A three-helix minibinder on a cupin domain

The surface our binder covers is a broad patch of β-strands with loops around its rim. The middle is largely greasy, with aromatic and branched side chains, while the edges carry charged residues of both signs, along with threonines and exposed loop backbone. The protein is the (S)-ureidoglycine aminohydrolase cupin domain-containing protein from Aliiroseovarius. Every structure and every change in binding I describe is computed, not measured in a lab.

Target sequence: MIPHVVDLSKTSDAKTSRRLADIPNCVVEGDPHQDIWVHSTSPDGKLTVGVWTSTPGKWHAFAGKEEYCYIVSGRCALIHEDGTRQEFTAGGSFFIPDGFKGFWEVIETTTKHFVIRDTKP

Starting binder, 92 residues: GVKITEDMTEDEVLDAFIRLAALAEDDPQIAAGEVHRIRELRREGDEEDREEIREALKRAIKRLEKARKRGKISDEEYEIVRRKLEEMAKKQ

Predicted starting complex, target first:
């Protein structure tokens, strides 16, 4: 089958929902709830493209990946271990390199488009 | 969430895998992607896709094994979901 261009502005049928409090030692503030819509994955399972929404909260950023994010709406921040804080709102975009250690914070319910690469061996 | 039991459907097994991967501190976006790939390929049903499904299920099993070795999921949860993923892989 020949692949088609994937449009992230449309709704995907592949929705998964998460309450981050269900993950041990993850949440540091609030009670963030997330929805993930997967739009595409590579055949080797290493690359995932999709849309994500999170309600407010702060949690330990997940490791073992690198990730491009484009913020569609809301307000969030990436906070480094040394306390350096970078805030993003609609129209902002950023790349989280493999090895980043710190926190995500969602200040106002945020929707992002993401491309994430699994960097685990 | 999905309760882990011996009578889970194949879709429930994949949902259980996502839950267990999140307990292992894997980024939920990655686990969701793996399951999406498996579900997409199963829907299409091509002979060539069957090998790719087997490989995706083997990757899912490897993720669970790492989580078990790190003590992040119980032996009982691991064993049930692993066996069912292996059964799904053998059916391909």
């Amino acid at each position: 089958m020949i692949p088609h261009v994937v449009d992230l502005s449309k709704t995907s049928d592949a929705k998964t929902s998460r309450r981050l409090a269900d993950i041990p030692n993850c949440v540091v503030e609030g009670d963030p709830h997330q929805d993930i819509w997967v739009h595409s994955t590579s055949p080797d399972g290493k690359l995932t493209v999709g849309v994500w929404t999170s309600t407010p909260g702060k949690w330990h950023a997940f490791a073992g990946k690198e990730e491009y994010c484009y913020i569609v709406s809301g307000r969030c921040a990436l906070i480094h271990e040394d306390g350096t804080r970078q805030e993003f709102t609609a129209g902002g975009s950023f790349f989280i390199p493999d090895g980043f250690k710190g926190f995500w914070e969602v200040i106002e319910t945020t929707t992002k488009h993401f491309v994430i690469r699994d960097t685990k061996p | 969430g999905v309760k882990i039991t011996e009578d889970m459907t194949e879709d429930e097994v994949l949902d259980a895998f996502i839950r267990l991967a999140a307990l292992a501190e894997d980024d939920p976006q990655i686990a969701a992607g793996e399951v999406h790939r498996i579900r997409e390929l199963r829907r299409e049903g091509d002979e060539e896709d069957r090998e790719e499904i087997r490989e995706a299920l083997k990757r899912a099993i490897k993720r669970l094994e790492k989580a078990r070795k790190r003590g992040k999921i119980s032996d009982e949860e691991y064993e049930i979901v692993r066996r069912k993923l292996e059964e799904m892989a053998k059916k391909q």

In the starting model, the binder's helix 2 does most of the work. Q29 and I30 lie over the target's greasy centre, around I36, F114 and I116, while H36 and R37 reach V38 and T41. Helix 3 follows one edge, where R59 holds the target's P43–D44 loop and R63 pairs with D118. Helix 1 adds I18 against T16. This design is our first baseline, and each step is compared with the best design so far.

The first step combines three mutations, D26L, A32L and E44M. D26 forms a salt bridge with target K120, A32 only grazes the strands, and E44 rests on M1. Predicted binding is about unchanged, so the baseline stays. L32 now reaches A14, K15, T16, I36 and V38, but L26 has lost the salt bridge. Perhaps the added greasy contact and the lost charge pairing offset each other.

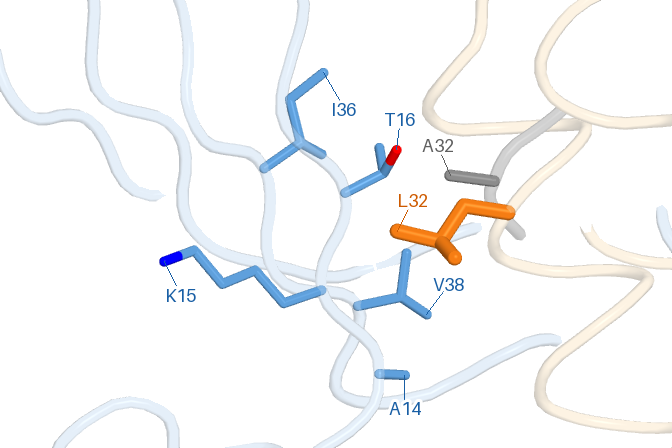
Close-up of A32L, with the old side chain in gray, the new one in orange and target residues A14, K15, T16, I36 and V38 in blue. Here and below, any dashes link polar atoms that lie close in one sampled model; a bond that most other predictions lack is treated as absent in the text.

The second step is I30T, E52D and K66Q. I30 sits against target I116 and D118, E52 leans on P43, and K66 is close to P121. Predicted affinity holds level, and the baseline is kept. T30 retains I116 but loses D118, while D52 and Q66 have no steady contact. The smaller, more polar threonine seems to be tolerated here, at least in this company.

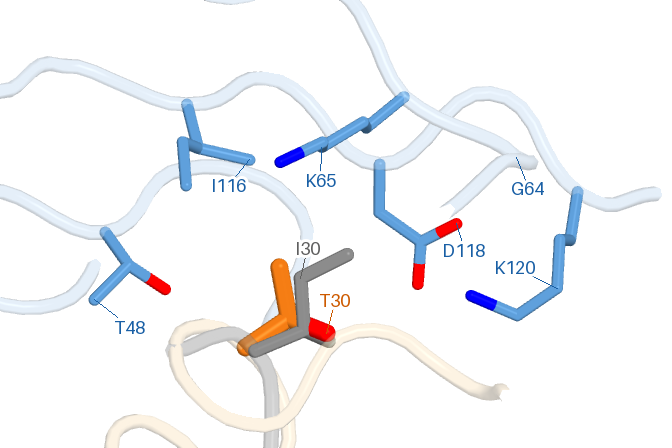
Close-up of I30T beside target residues T48, G64, K65, I116, D118 and K120.

Now I18V, Q29M and R63Q together. I18 touches T16. Q29 covers I36, W52, F114 and I116 and hydrogen-bonds to E67 and K112. R63 pairs with D118, though K120 is nearby with the same charge. There is no real change in predicted binding, and nothing is carried forward. M29 keeps all four greasy neighbours without the hydrogen bonds, while V18 and Q63 let go of the target. Methionine's nonpolar side chain probably suits that centre, which may make up for some of the loss.

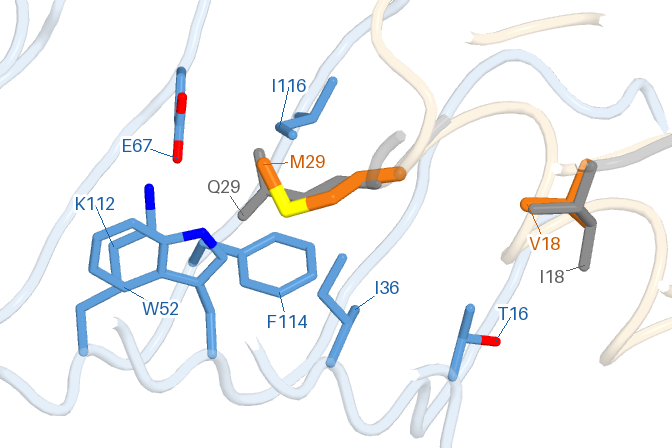
Close-up of Q29M and I18V with target residues T16, I36, W52, E67, K112, F114 and I116.

The fourth step pairs D27N with K66M. D27 lies against F62 and I116 and forms a salt bridge with K65, but it also sits near the like-charged E67. K66 is again close to P121. Predicted affinity stays about where it was, and so does the baseline. N27 still touches K65, and M66 finds nothing steady. Removing the charge gives up an attraction and a repulsion at once, which could be why the balance barely moves.

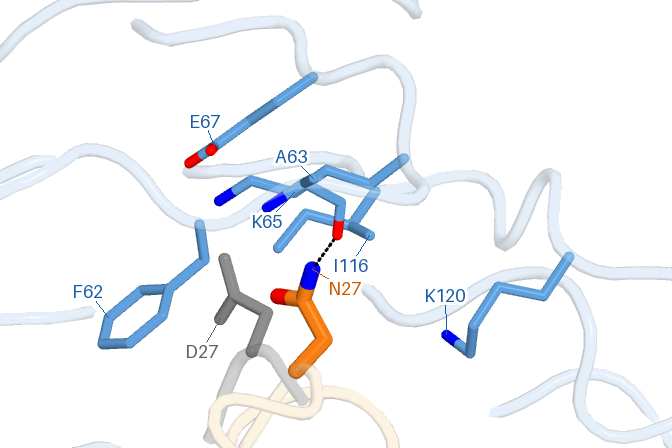
Close-up of D27N with target residues F62, A63, K65, E67, I116 and K120.

A single mutation next: E34Y. E34, in helix 2, makes only slight contact with target G45. This time predicted binding is stronger, and Y34 joins the baseline. The tyrosine lies against G45 and hydrogen-bonds to D118, although R59 gives up its hold on D44. One likely factor is charge, since a glutamate is a poor neighbour for an acidic D118.

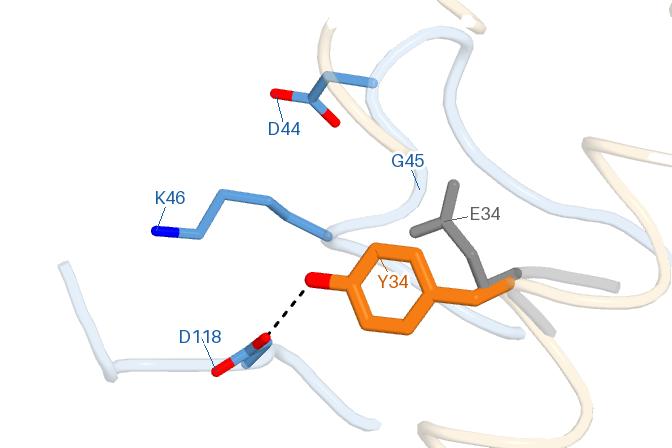
Close-up of E34Y with target residues D44, G45, K46 and D118.

With Y34 in place, we try Y34Q together with A56H. Y34 has the contacts just described, and A56, in helix 3, only skims D44. Predicted affinity is essentially the same, so Y34 and A56 remain. Q34 has no steady contact, whereas H56 rests on D44 and hydrogen-bonds to the backbone of P43. The new contacts at 56 may compensate for those lost at 34, but the pair can't tell us.

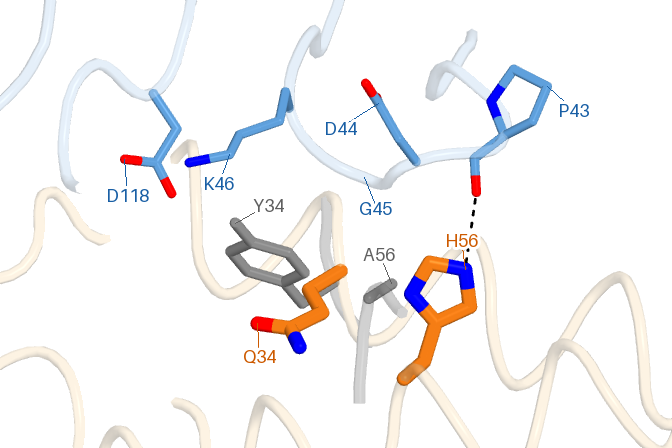
Close-up of Y34Q and A56H with target residues P43, D44, G45, K46 and D118.

Then come R37T and R63Y. R37 lies along T41 and P43 and hydrogen-bonds to the P43 backbone, while R63 has its salt bridge with D118 and touches K120. Predicted binding again comes out level, and both arginines stay. T37 hydrogen-bonds to T41, and Y63 has only weak contact with D118 and K120. Meanwhile R59 regains a hydrogen bond to the P43 backbone, which may help cover the loss.

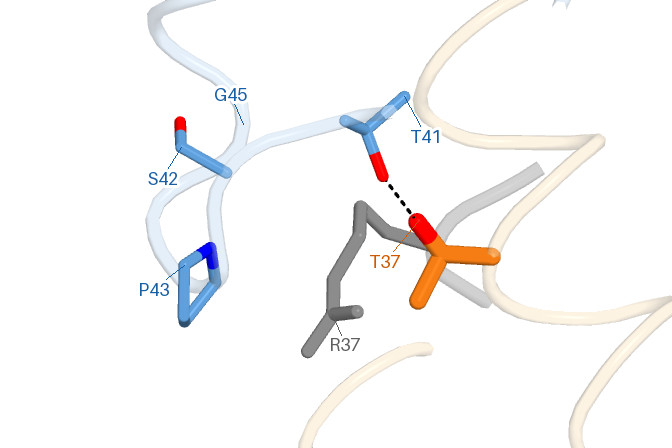
Close-up of R37T with target residues T41, S42, P43 and G45.

The eighth step is P28W alone. P28, early in helix 2, touches R18 and F62 on the target. Predicted affinity rises, and W28 enters the baseline. The tryptophan spreads over T16, S17, R18, Q34, D35 and I36, at the cost of some helix 1 contacts and the D26 salt bridge with K120. The likely reason is size: a large aromatic ring covers far more of these strands than a proline can.

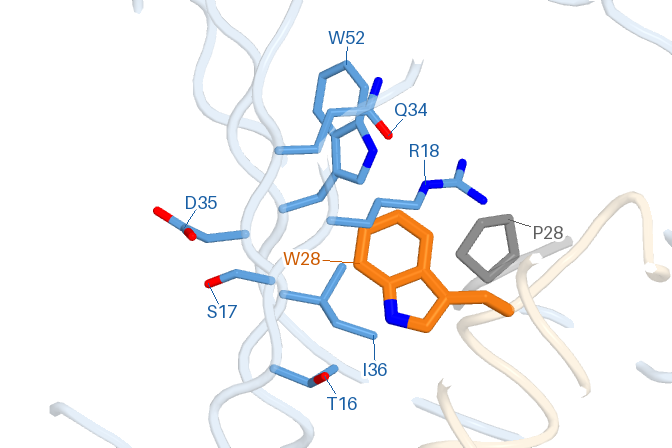
Close-up of P28W with target residues T16, S17, R18, Q34, D35, I36 and W52.

Now three mutations in helix 3: D49N, E55R and A56F. In the current baseline, none of the three original residues has a steady contact. Predicted binding is stronger, and all three are carried forward. N49 and R55 still touch nothing, while F56 settles against T41, P43 and G45. That makes the phenylalanine's greasy bulk the natural suspect, though the step itself doesn't separate the three.

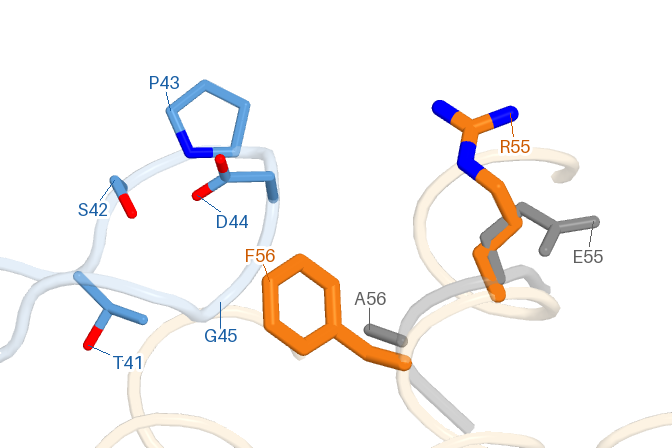
Close-up of A56F and E55R with target residues T41, S42, P43, D44 and G45.

Step ten is I18V, D26S and G33I. I18 touches T16, D26 is only loosely near F62 and K65, and the backbone of G33 hydrogen-bonds to T41. Predicted affinity falls sharply, and the baseline stands. The model can no longer place the binder with confidence, so there are no new contacts to read. Isoleucine's bulk, where a bare glycine sits close to the target, is one plausible cause, but the three changes are not separated.

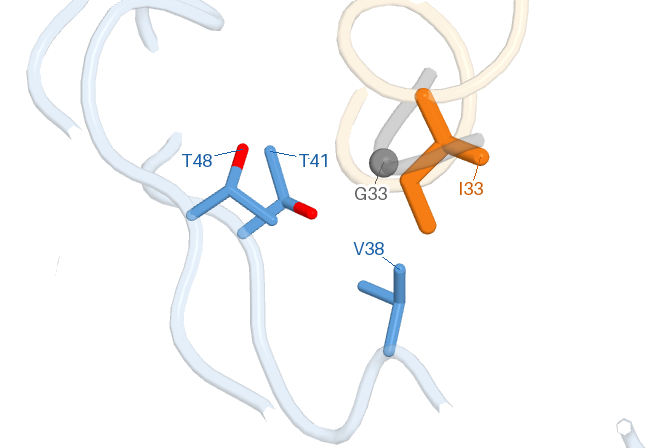
Close-up of G33I with target residues V38, T41 and T48.

Next, E25Y, I30L and E52R. E25 is loosely near R18, I30 covers I116 and D118, and E52 lightly meets P43. Predicted binding is much weaker, and all three are dropped. Yet Y25 gains H60, A61 and F62, L30 keeps both of its neighbours, and R52 sits much as E52 did. Elsewhere, F56 slips off T41 and P43, a loss that may matter, but the contacts don't fully explain so large a drop.

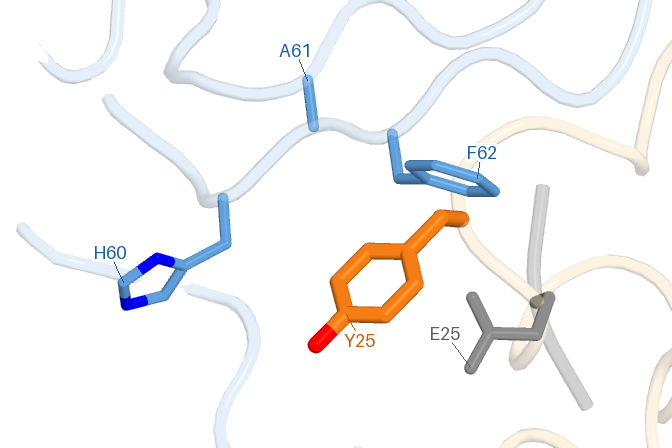
Close-up of E25Y with target residues H60, A61 and F62.

I18S tests helix 1 by itself. I18 rests on T16, a polar residue. Predicted affinity is about the same, and isoleucine stays. S18 swaps the greasy contact for a hydrogen bond to T16, a reasonable trade between two small hydroxyl side chains.

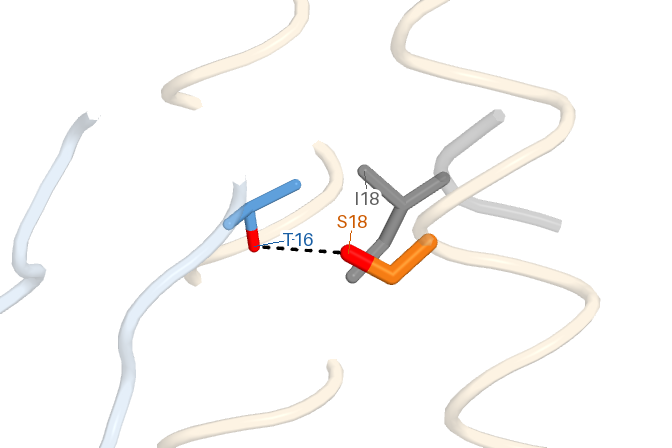
Close-up of I18S with target residue T16.

Two helix 2 mutations follow, A32R and H36Y. A32 lies lightly near T16, I36 and V38, and H36 touches A14 and V38. Predicted binding is far weaker, so neither is kept. Once more the model finds no reliable placement. Both new side chains are larger, and the arginine also brings a charge towards a partly greasy strand. Crowding is a fair guess, with the blame unassigned.

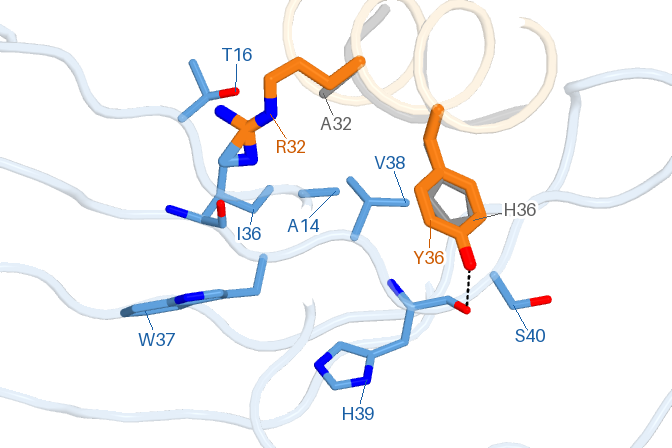
Close-up of H36Y and A32R with target residues A14, T16, I36, W37, V38, H39 and S40.

Here the pair is Q29P and H36A. Q29 lies over I36, F114 and I116, and H36 again touches A14 and V38. Predicted affinity rises, and both mutations join the baseline. P29 keeps F114 and I116, and A36 keeps V38, so contacts are actually fewer. Trading two polar side chains for small nonpolar ones may suit this greasy area, but the pair doesn't show which change matters.

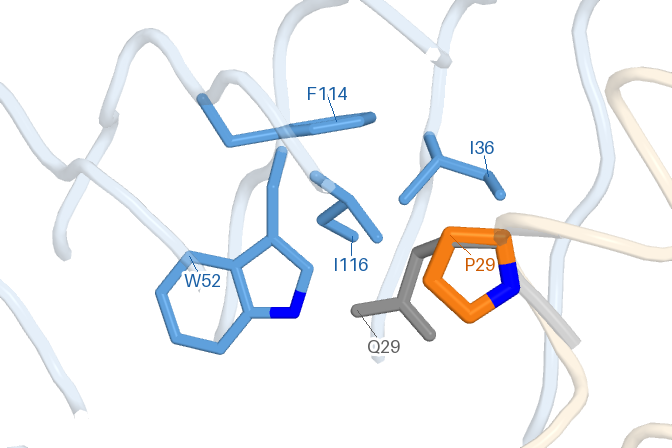
Close-up of Q29P with target residues I36, W52, F114 and I116.

E25Y returns, now with R19Q. Neither E25 nor R19 has a steady contact in this baseline. Predicted binding hardly shifts, and the baseline remains. Q19 stays idle, but Y25 meets I23, C26 and F62 and hydrogen-bonds to the backbone of H60, while its own backbone bonds to R18. So many new contacts without a gain is something the model leaves unexplained.

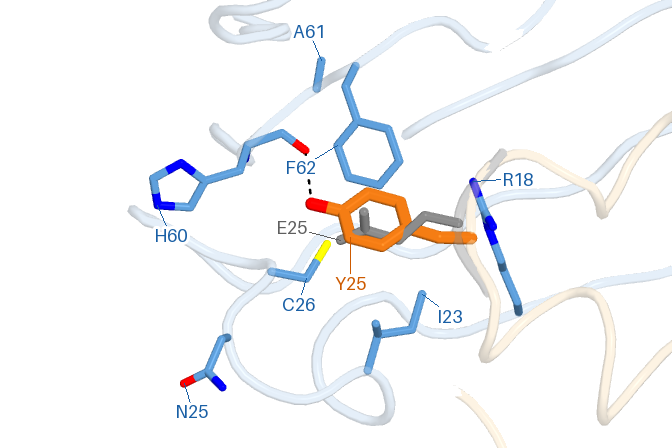
Close-up of E25Y with target residues R18, I23, N25, C26, H60, A61 and F62.

F56L asks about the phenylalanine directly. F56 covers T41, P43 and G45. Predicted binding is weaker, and F56 stays. L56 has only light contact with P43, D44 and G45. Leucine is greasy too, so the larger aromatic ring is probably what fills this spot.

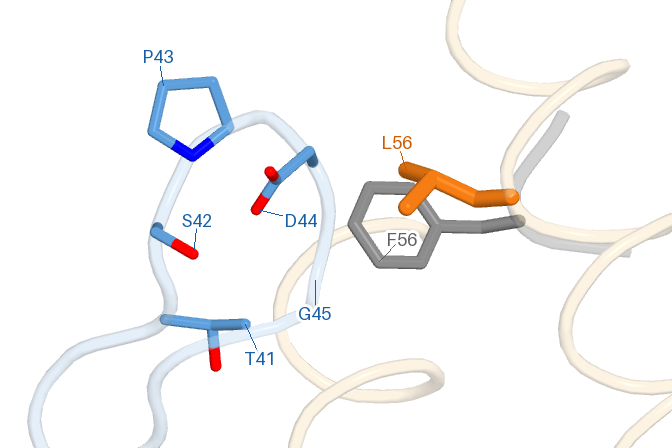
Close-up of F56L with target residues T41, S42, P43, D44 and G45.

Last comes Y34H, at a position where tyrosine rests on G45. Predicted affinity is unchanged within the model's resolution, and tyrosine stays. H34 keeps the G45 contact. Both side chains are aromatic and neither is acidic, which may be why they are interchangeable here.

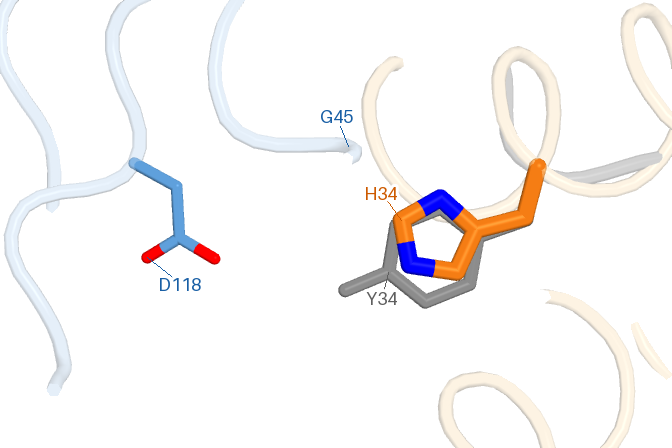
Close-up of Y34H with target residues G45 and D118.

The best design is therefore the baseline from the Q29P and H36A step, which also carries E34Y, P28W, D49N, E55R and A56F. Its predicted binding is far stronger than the starting design's.

Best binder: GVKITEDMTEDEVLDAFIRLAALAEDDWPIAAGYVARIRELRREGDEENREEIRRFLKRAIKRLEKARKRGKISDEEYEIVRRKLEEMAKKQ

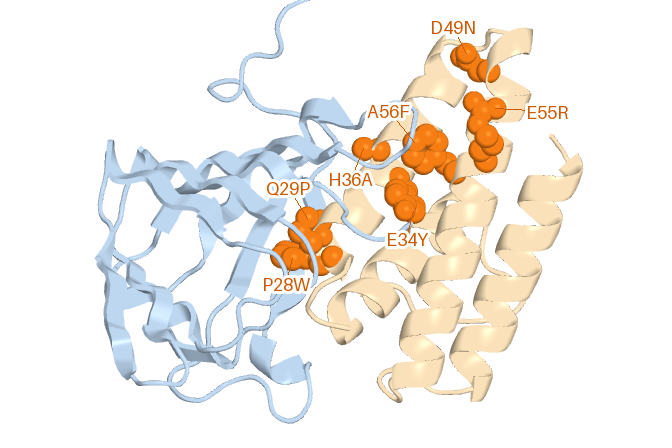
The whole final complex, with the target in pale blue, the binder in pale orange and the side chains that differ from the start as orange spheres.

So what does this target want, as far as the predictions go? They favor a large aromatic at binder position 28, where tryptophan spans the strands from T16 to R18 and Q34 to I36. They favor phenylalanine at 56, against T41, P43 and G45, since leucine there is weaker. At 34 they favor losing the acid: tyrosine beats glutamate, and histidine does as well as tyrosine. Small nonpolar residues at 29 and 36 look good as a pair, over F114, I116 and V38, but their shares are unknown.

Some positions are forgiving. Serine matches isoleucine at 18, and R37 and R63 could be replaced together without a clear cost in an earlier baseline. In the best model R59 still grips the P43–D44 loop and R63 still pairs with D118, but R59 was never mutated, so its importance is untested.

As for what to avoid, be wary of bulk at 33, where glycine's backbone meets T41, and of arginine at 32 or tyrosine at 36. Each appeared only in a combination that failed badly in the model, so these are cautions, not rules. And don't simply count contacts: tyrosine at 25 gained many and improved nothing.